The binder covers a patch of β-strands on the bacterial tRNA threonylcarbamoyladenosine biosynthesis protein TsaE, including the N-terminal strand, together with parts of the adjoining helices. All structures and binding outcomes described here are predicted by computation, and none is measured.

Target sequence: MMFSVVTSAPEQTWRVGEMLGKRLGAGDTLCLYGDLGAGKTSFSYGVALGLEVKERYITSPTFTFVNEYEGRVPFYHIDLYRLKGAEELESIGFEEYPGSDGVTVIEWAERAEDALPEERLSVYLTYVNENSREIGFLGEGDRYRKLIEELKQELKKAAG

Starting nanobody (VHH): QVQLVESGGGLVQAGGSLRLSCAASGFIFDPSVFHWYRQAPGKEREWVAAIFRRGDVTHYADSVKGRFTISRDNAKNTVYLQMNSLKPEDTAVYYCNVEYIVAGVGEIDYWGQGTQVTVSS

Predicted structure:
Amino acid sequence: MMFSVVTSAPEQTWRVGEMLGKRLGAGDTLCLYGDLGAGKTSFSYGVALGLEVKERYITSPTFTFVNEYEGRVPFYHIDLYRLKGAEELESIGFEEYPGSDGVTVIEWAERAEDALPEERLSVYLTYVNENSREIGFLGEGDRYRKLIEELKQELKKAAG
Amino acid sequence: QVQLVESGGGLVQAGGSLRLSCAASGFIFDPSVFHWYRQAPGKEREWVAAIFRRGDVTHYADSVKGRFTISRDNAKNTVYLQMNSLKPEDTAVYYCNVEYIVAGVGEIDYWGQGTQVTVSS
């Protein structure tokens, strides 16, 4: 299951993330893909809002690799931009997060492709122009296909 | 105006190959995801494959995995479906599709007219 949505402002991008975050629960894994400036931070902020994360500021943990937050369930925000290899991935305890007691959001997920769960939600953020982004969703596994279908229907209603 | 034009269909013997093309024009921005669908006589339209704008993300229906390859040429704004090891059950009209949602506006859904693929036994 896959579809995309086009946004024309950063707030629309995090609103889409929020709509998704309200549907997420324990064990869910999101893999974010896209170049610098493609909207991953805005989207991740939205997901955190939908999970009712208590912290006011959500930042990508580029240097720390993992930030942990508390919301409706734990929120594990992972940024693999600086990841050098499998040994470093093991040293940060990556394997304990996907499928755990919380929601795991992984930025730069291609850096750990072999370690990602087979069933996951992939989010592809693409720069369209200064004001616009495209957010593509691919759900692998029955849960994520259902999630994506529900998100699509909500986005269609909100547009109408 | 937006157009999706499929070509490359035809009659082929089982085990043969065909390459379908979908030429896209008239979009205000380049769509991120292109789909191929097919519809056999008397059956519902079924999804076949998809490719993201970047060209490195592809997905296939189980029935065609390993035999079909989707690709795209962004410079030509054209999407391809290479169909190998064709079977009679691949006989269908093949459609190119672009679907996306514009936040705050609505759903955009474009289809080509289709190209017939007939695989004889």

Residues are numbered sequentially along each chain, without an antibody numbering scheme. Substitutions are always in the binder, and each mutant is made from and compared with the baseline, the best design up to that point.

## Mutant 1: p.Ser32Thr, p.Glu107Tyr

In CDR1, Ser32 rests against target Glu134 and hydrogen-bonds to it through the backbone; in CDR3, Glu107 forms a salt bridge with target Lys156. The mutant is expected to be a stronger binder and becomes the baseline. Thr32 stays against Glu134 but now hydrogen-bonds to target Ser4, while Tyr107 lies along Lys156, suggesting that the salt bridge is dispensable.

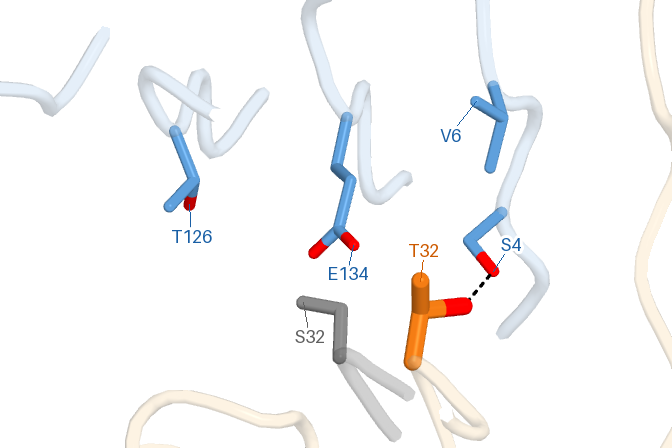
The p.Ser32Thr site, with the old side chain gray, the new one orange and target residues, including Ser4 and Glu134, blue. Throughout, dashed lines are the polar contacts of just the one model drawn; the description keeps to bonds found in a majority of the models.

## Mutant 2: p.Val33His, p.Arg53Thr

Binder Val33 grazes target Phe3 and Ser4, and Arg53 in CDR2 pairs with target Glu134. Replacing both is predicted to be damaging. Both new residues hydrogen-bond to Glu134, and His33 takes over from binder Thr32 in bonding to Ser4. These bonds may not make up for the lost salt bridge.

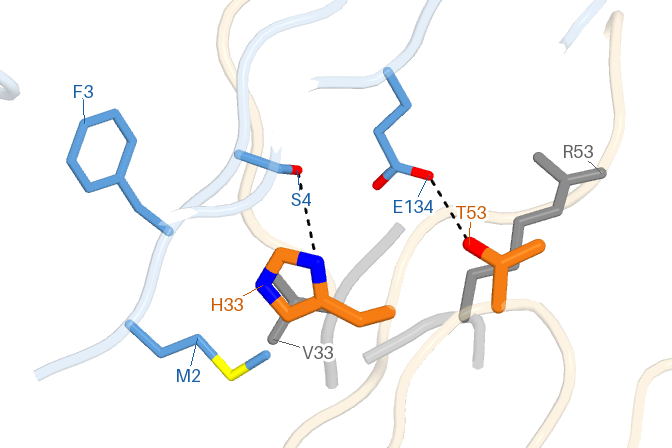
Substitutions p.Val33His and p.Arg53Thr beside target Phe3, Ser4 and Glu134.

## Mutant 3: p.Ile101Pro, p.Tyr107Val

Ile101 in CDR3 sits among target Phe3, Val5, Leu155 and Lys156 and forms backbone hydrogen bonds with target Ser4 and Val6; binder Tyr107 contacts Lys156. A much weaker binder is expected. The complex cannot be modelled reliably, but proline lacks an amide hydrogen and plausibly disrupts the backbone pairing.

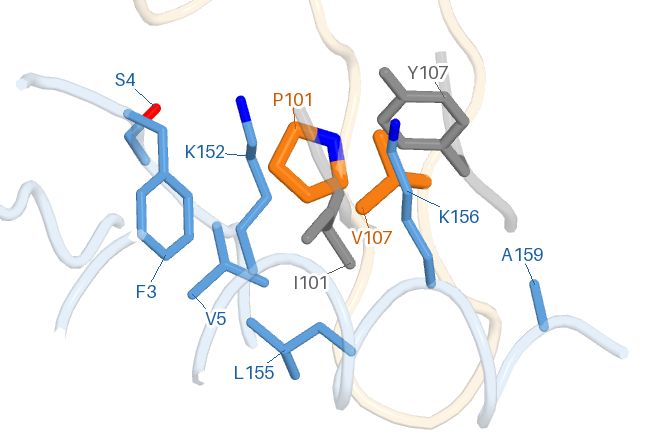
Substitutions p.Ile101Pro and p.Tyr107Val with target Phe3, Val5 and Lys156.

## Mutant 4: p.Phe52Asp, p.Gly104Gln

Phe52 in CDR2 covers target Met2, Tyr124, Gly136 and Phe137, while Gly104 in CDR3 just reaches target Gln12 and Ala159. The pair is predicted to be damaging. Gln104 gains a hydrogen bond to Gln12, but Asp52 holds no stable contact, probably because a short, charged side chain suits this nonpolar patch poorly.

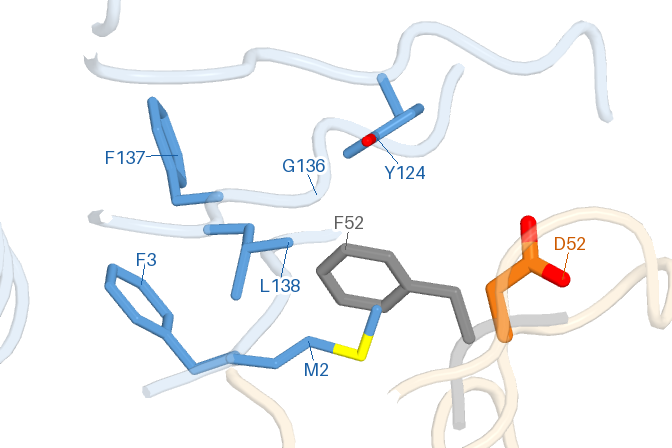
The p.Phe52Asp site with target Met2, Tyr124, Gly136 and Phe137.

## Mutant 5: p.Ala50Arg, p.Gly104Val

Ala50 in CDR2 abuts target Met2, and binder Gly104 skims target Gln12 and Ala159. This mutant is expected to be a far weaker binder. No dependable binding geometry emerges. Arginine may be too large and polar for the space beside Met2, although valine could also strain CDR3.

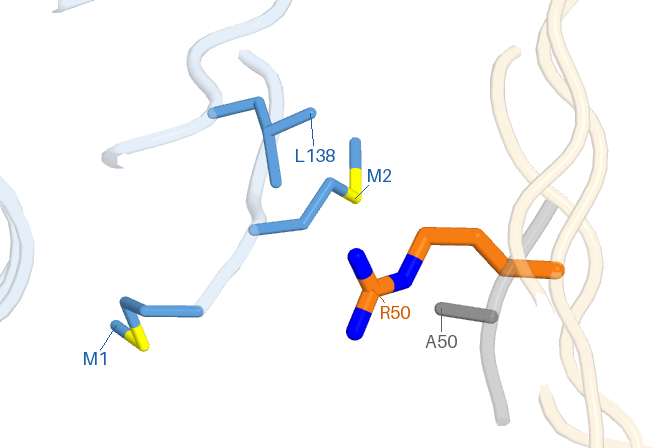
Substitution p.Ala50Arg near target Met1, Met2 and Leu138.

## Mutant 6: p.Phe29Leu, p.Ile101Pro

Phe29 in CDR1 has marginal contact with target Val6, whereas binder Ile101 pairs with the target's N-terminal strand and reaches its Leu155. The combination is predicted to be severely damaging, and the binder's placement is uncertain. Proline is the likely cause, since both mutants carrying it fare alike, though it is not tested alone.

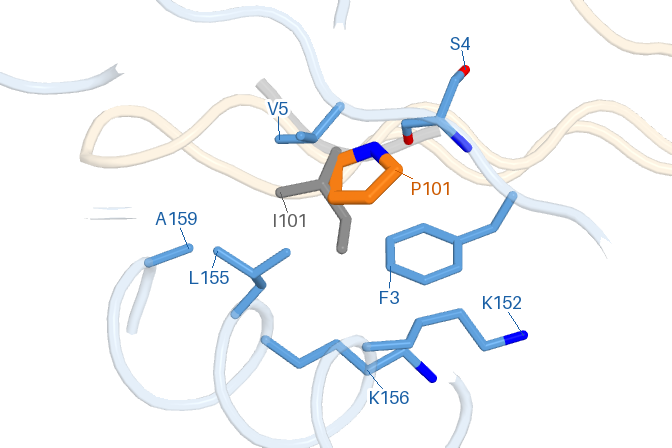
The p.Ile101Pro site with target Ser4, Val5 and Leu155.

## Mutant 7: p.His35Phe, p.Val57Phe

His35 in CDR1 brushes target Met2, and Val57 in CDR2 leans on target Tyr124. The substitutions are predicted to be tolerated, with no clear gain, and are not kept. Phe35 packs against Met2 and Phe57 adds target Tyr33, but binder Arg53 loses its salt bridge to target Glu134, perhaps cancelling the benefit.

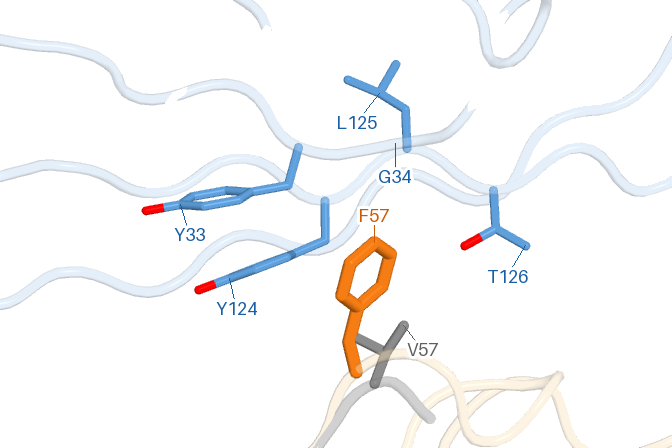
Substitution p.Val57Phe near target Tyr33 and Tyr124, with the old binder overlaid on the new pose.

## Mutant 8: p.Arg54Val, p.Glu99Asn

Arg54 in CDR2 lightly touches target Tyr33, Gly34 and Tyr124, and Glu99 in CDR3 forms a salt bridge with target Lys152. The result is expected to be a weaker binder. Val54 meets target Thr126, but Asn99 hardly engages Lys152, and binder Arg53 loses its bridge to target Glu134. The missing charge pairs probably outweigh the new packing.

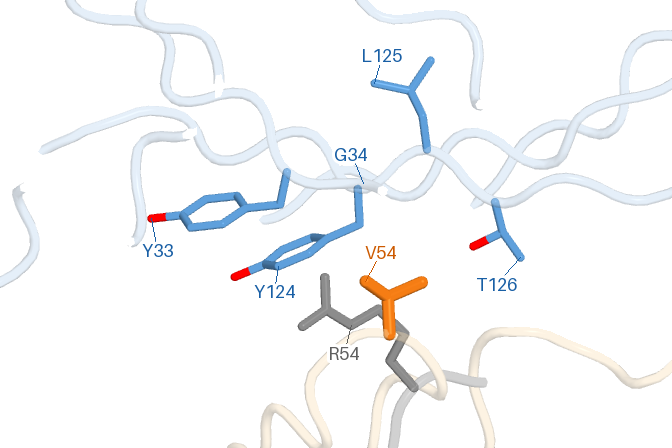
The p.Arg54Val site with target Tyr33, Tyr124 and Thr126.

## Mutant 9: p.Gly55Phe, p.Ile101Leu

Gly55 in CDR2 has no lasting contact, while binder Ile101 sits among target Phe3, Val5, Leu155 and Lys156. Together the substitutions are predicted to be advantageous, and both enter the baseline. Phe55 spreads over target Tyr124, Leu125, Thr126 and Glu134, and binder Arg54 replaces Arg53 as the salt-bridge partner of Glu134. Leu101 loses some of isoleucine's contacts, so the gain more plausibly comes from CDR2.

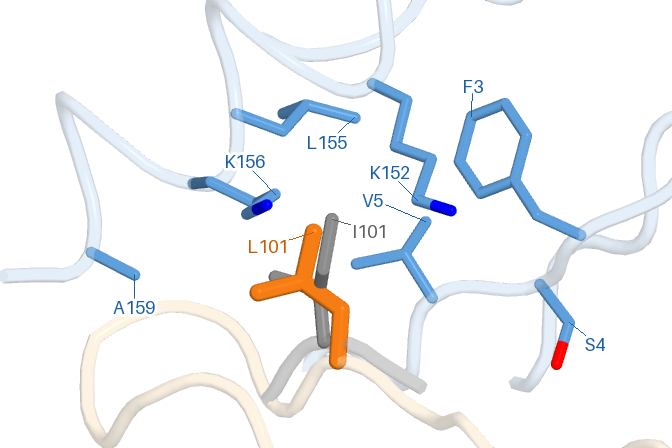
Substitution p.Ile101Leu among target Phe3, Val5, Leu155 and Lys156.

## Mutant 10: p.Phe52Tyr, p.Leu101Phe

Binder Phe52 contacts target Met2, Ser4, Tyr124 and Gly136, and binder Leu101 contacts target Val5 and Leu155. The changes are predicted to be tolerated, leaving the baseline as it is. Tyr52 hydrogen-bonds to target Glu134 and Phe101 restores backbone pairing with Ser4, but binder Phe55 loses some packing. Both sites appear to accept an aromatic ring.

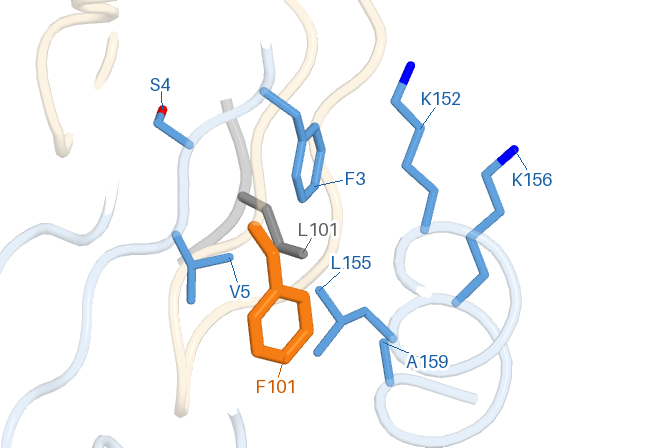
The p.Leu101Phe site with target Ser4, Val5 and Leu155.

## Mutant 11: p.Arg54Thr, p.Phe55Asn

Binder Arg54 and Phe55 both lie against target Thr126 and Glu134, with Phe55 also covering target Tyr124 and Leu125. Exchanging them is predicted to be highly damaging. Asn55 hydrogen-bonds to Thr126, which Thr54 scarcely reaches. These small polar residues apparently cannot replace the salt bridge and the broad aromatic contact.

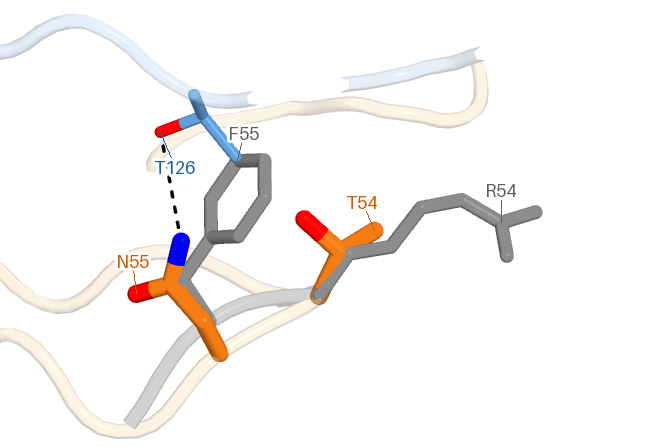
Substitutions p.Arg54Thr and p.Phe55Asn beside target Thr126, with the old binder overlaid on the new pose.

## Mutant 12: p.Phe52Leu, p.Glu99Gln

Binder Phe52 spans target Met2, Ser4, Tyr124 and Gly136, and binder Glu99 pairs with target Lys152. A weaker binder is expected. Leu52 retains only Met2 and Tyr124, Gln99 offers Lys152 a neutral hydrogen bond, and binder Arg54 loses its salt bridge. Reduced coverage and lost charge pairing may both contribute.

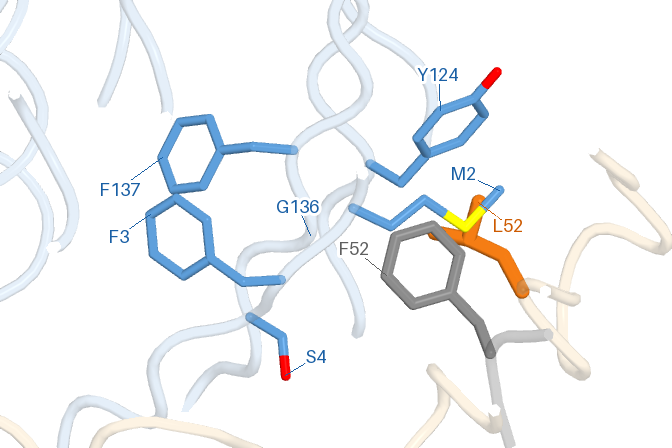
The p.Phe52Leu site with target Met2, Ser4, Tyr124 and Gly136.

## Mutant 13: p.Phe52Val, p.Gly104Phe

Binder Phe52 occupies the patch around target Gly136, while binder Gly104 only grazes target Ala159. This mutant is expected to be a much weaker binder. Phe104 reaches target Gln12, Arg15, Val16, Met19 and Ala158, but Val52 keeps only target Met2 and Tyr124. New packing on the helices seemingly fails to offset losses on the strands, and may itself shift the binder.

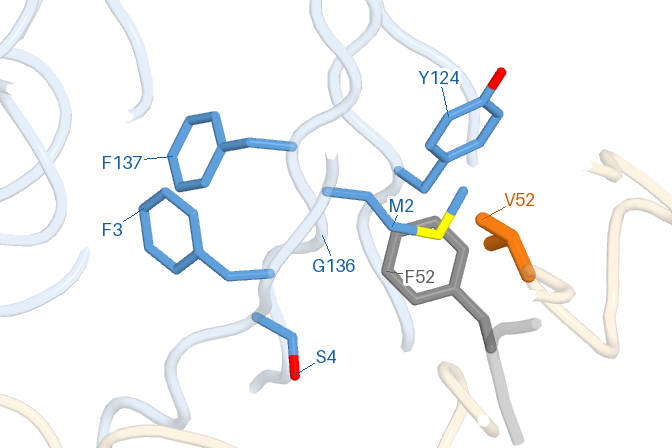
Substitution p.Phe52Val near target Met2, Tyr124 and Gly136.

## Mutant 14: p.Phe55Tyr, p.Tyr107Leu

Binder Phe55 covers target Tyr124, Leu125, Thr126 and Glu134, and binder Tyr107 rests on target Lys152 and Lys156. The pair is predicted to be damaging. Tyr55 hydrogen-bonds to the Leu125 backbone but leaves Thr126 and Glu134, binder Arg54 loses its salt bridge, and Leu107 hardly meets Lys156. The added hydroxyl may draw the ring out of position.

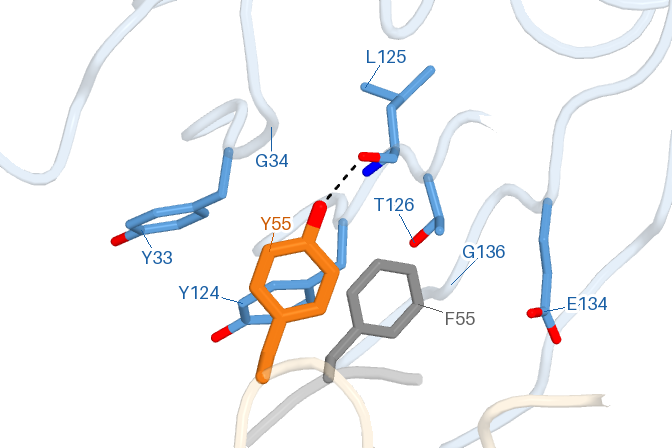
The p.Phe55Tyr site with target Gly34, Tyr124, Leu125 and Thr126.

## Mutant 15: p.Leu101Met, p.Val105Ser

In CDR3, Leu101 contacts target Val5 and Leu155, and Val105 brushes target Ala159. The mutant is expected to be a weaker binder. Met101 adds target Phe3 and Lys156, and Ser105 remains peripheral, so local contacts do not explain the result. Losses elsewhere may matter: binder Thr32 and Arg54 no longer bond to target Ser4 and Glu134, respectively.

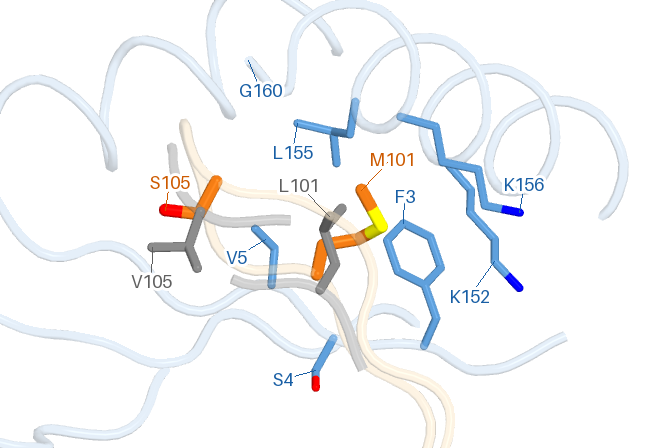
Substitutions p.Leu101Met and p.Val105Ser with target Phe3, Val5, Leu155 and Lys156.

## Mutant 16: p.Phe52Pro, p.Phe55Tyr

Binder Phe52 and Phe55 share target Tyr124 and cover the surrounding strands. Substituting both is predicted to be severely damaging. Pro52 retains only target Met2, and Tyr55 only Tyr124. Beyond removing an aromatic ring, proline may distort CDR2.

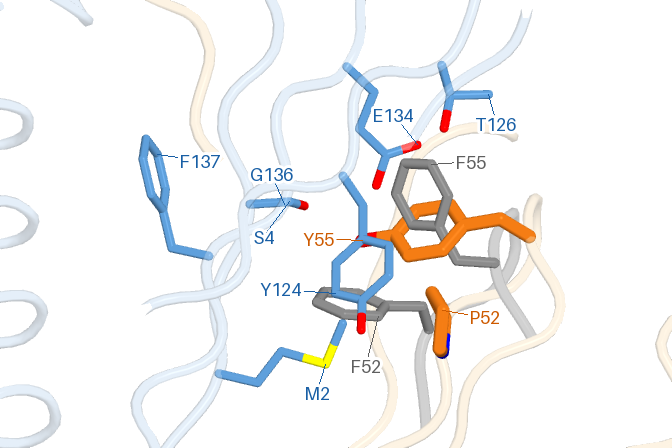
Substitutions p.Phe52Pro and p.Phe55Tyr near target Met2, Tyr124 and Glu134.

## Mutant 17: p.Leu101Met, p.Ala103Val

In CDR3, Leu101 contacts target Val5 and Leu155, and both it and Ala103 pair with the backbone of target Val6. The combination is predicted to be advantageous and becomes the baseline. Met101 adds target Phe3, Lys156 and Ala159 and a backbone bond to target Ser4, while Val103 keeps its pairing and reaches target Gln12. Given mutant 15, any benefit from methionine appears to depend on the accompanying substitution.

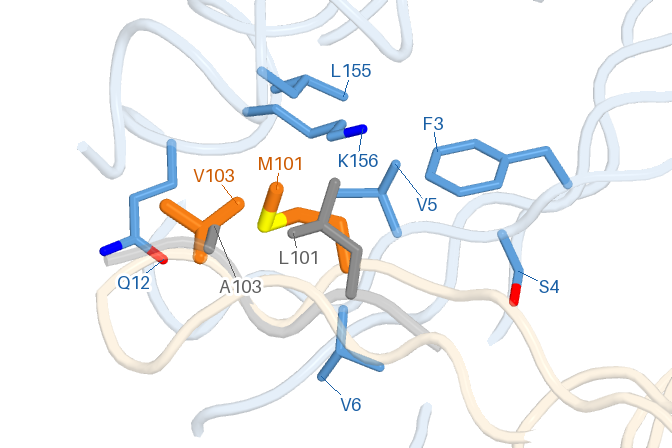
Substitutions p.Leu101Met and p.Ala103Val with target Phe3, Val6, Gln12 and Leu155.

## The resulting design and the target's preferences

Mutant 17 is the best design overall and is expected to be a much stronger binder than the starting nanobody, with a confidently modelled interface. It carries p.Ser32Thr, p.Gly55Phe, p.Ile101Met, p.Ala103Val and p.Glu107Tyr.

Final sequence: QVQLVESGGGLVQAGGSLRLSCAASGFIFDPTVFHWYRQAPGKEREWVAAIFRRFDVTHYADSVKGRFTISRDNAKNTVYLQMNSLKPEDTAVYYCNVEYMVVGVGYIDYWGQGTQVTVSS

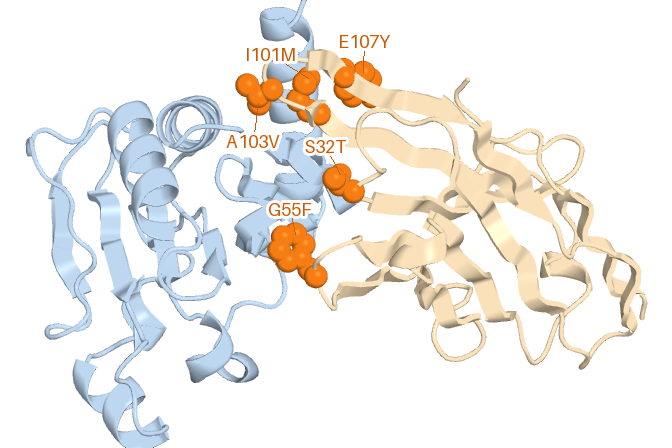
The final complex, with TsaE pale blue, the binder pale orange and side chains that differ from the start as orange spheres.

Because the substitutions come in pairs, preferences at individual positions are inferred. In CDR2, the predictions favor an aromatic ring at 52 and phenylalanine at 55 over the strands around target Tyr124, with a small residue at 50 beside target Met2. In CDR3, they favor backbone pairing with target Ser4 and Val6, a sizeable hydrophobic residue at 101 against target Val5 and Leu155 (best as methionine with valine at 103), and tyrosine at 107 along target Lys152 and Lys156. The favored polar links join binder Thr32, Arg54 and Glu99 to target Ser4, Glu134 and Lys152, respectively.

The predictions disfavor proline at binder position 101, nonaromatic residues at 52, arginine at 50, neutral amides at 99, and small polar residues at 54 and 55 together. They also weigh against adding contacts through position 104 at the expense of the aromatic cover on the strands.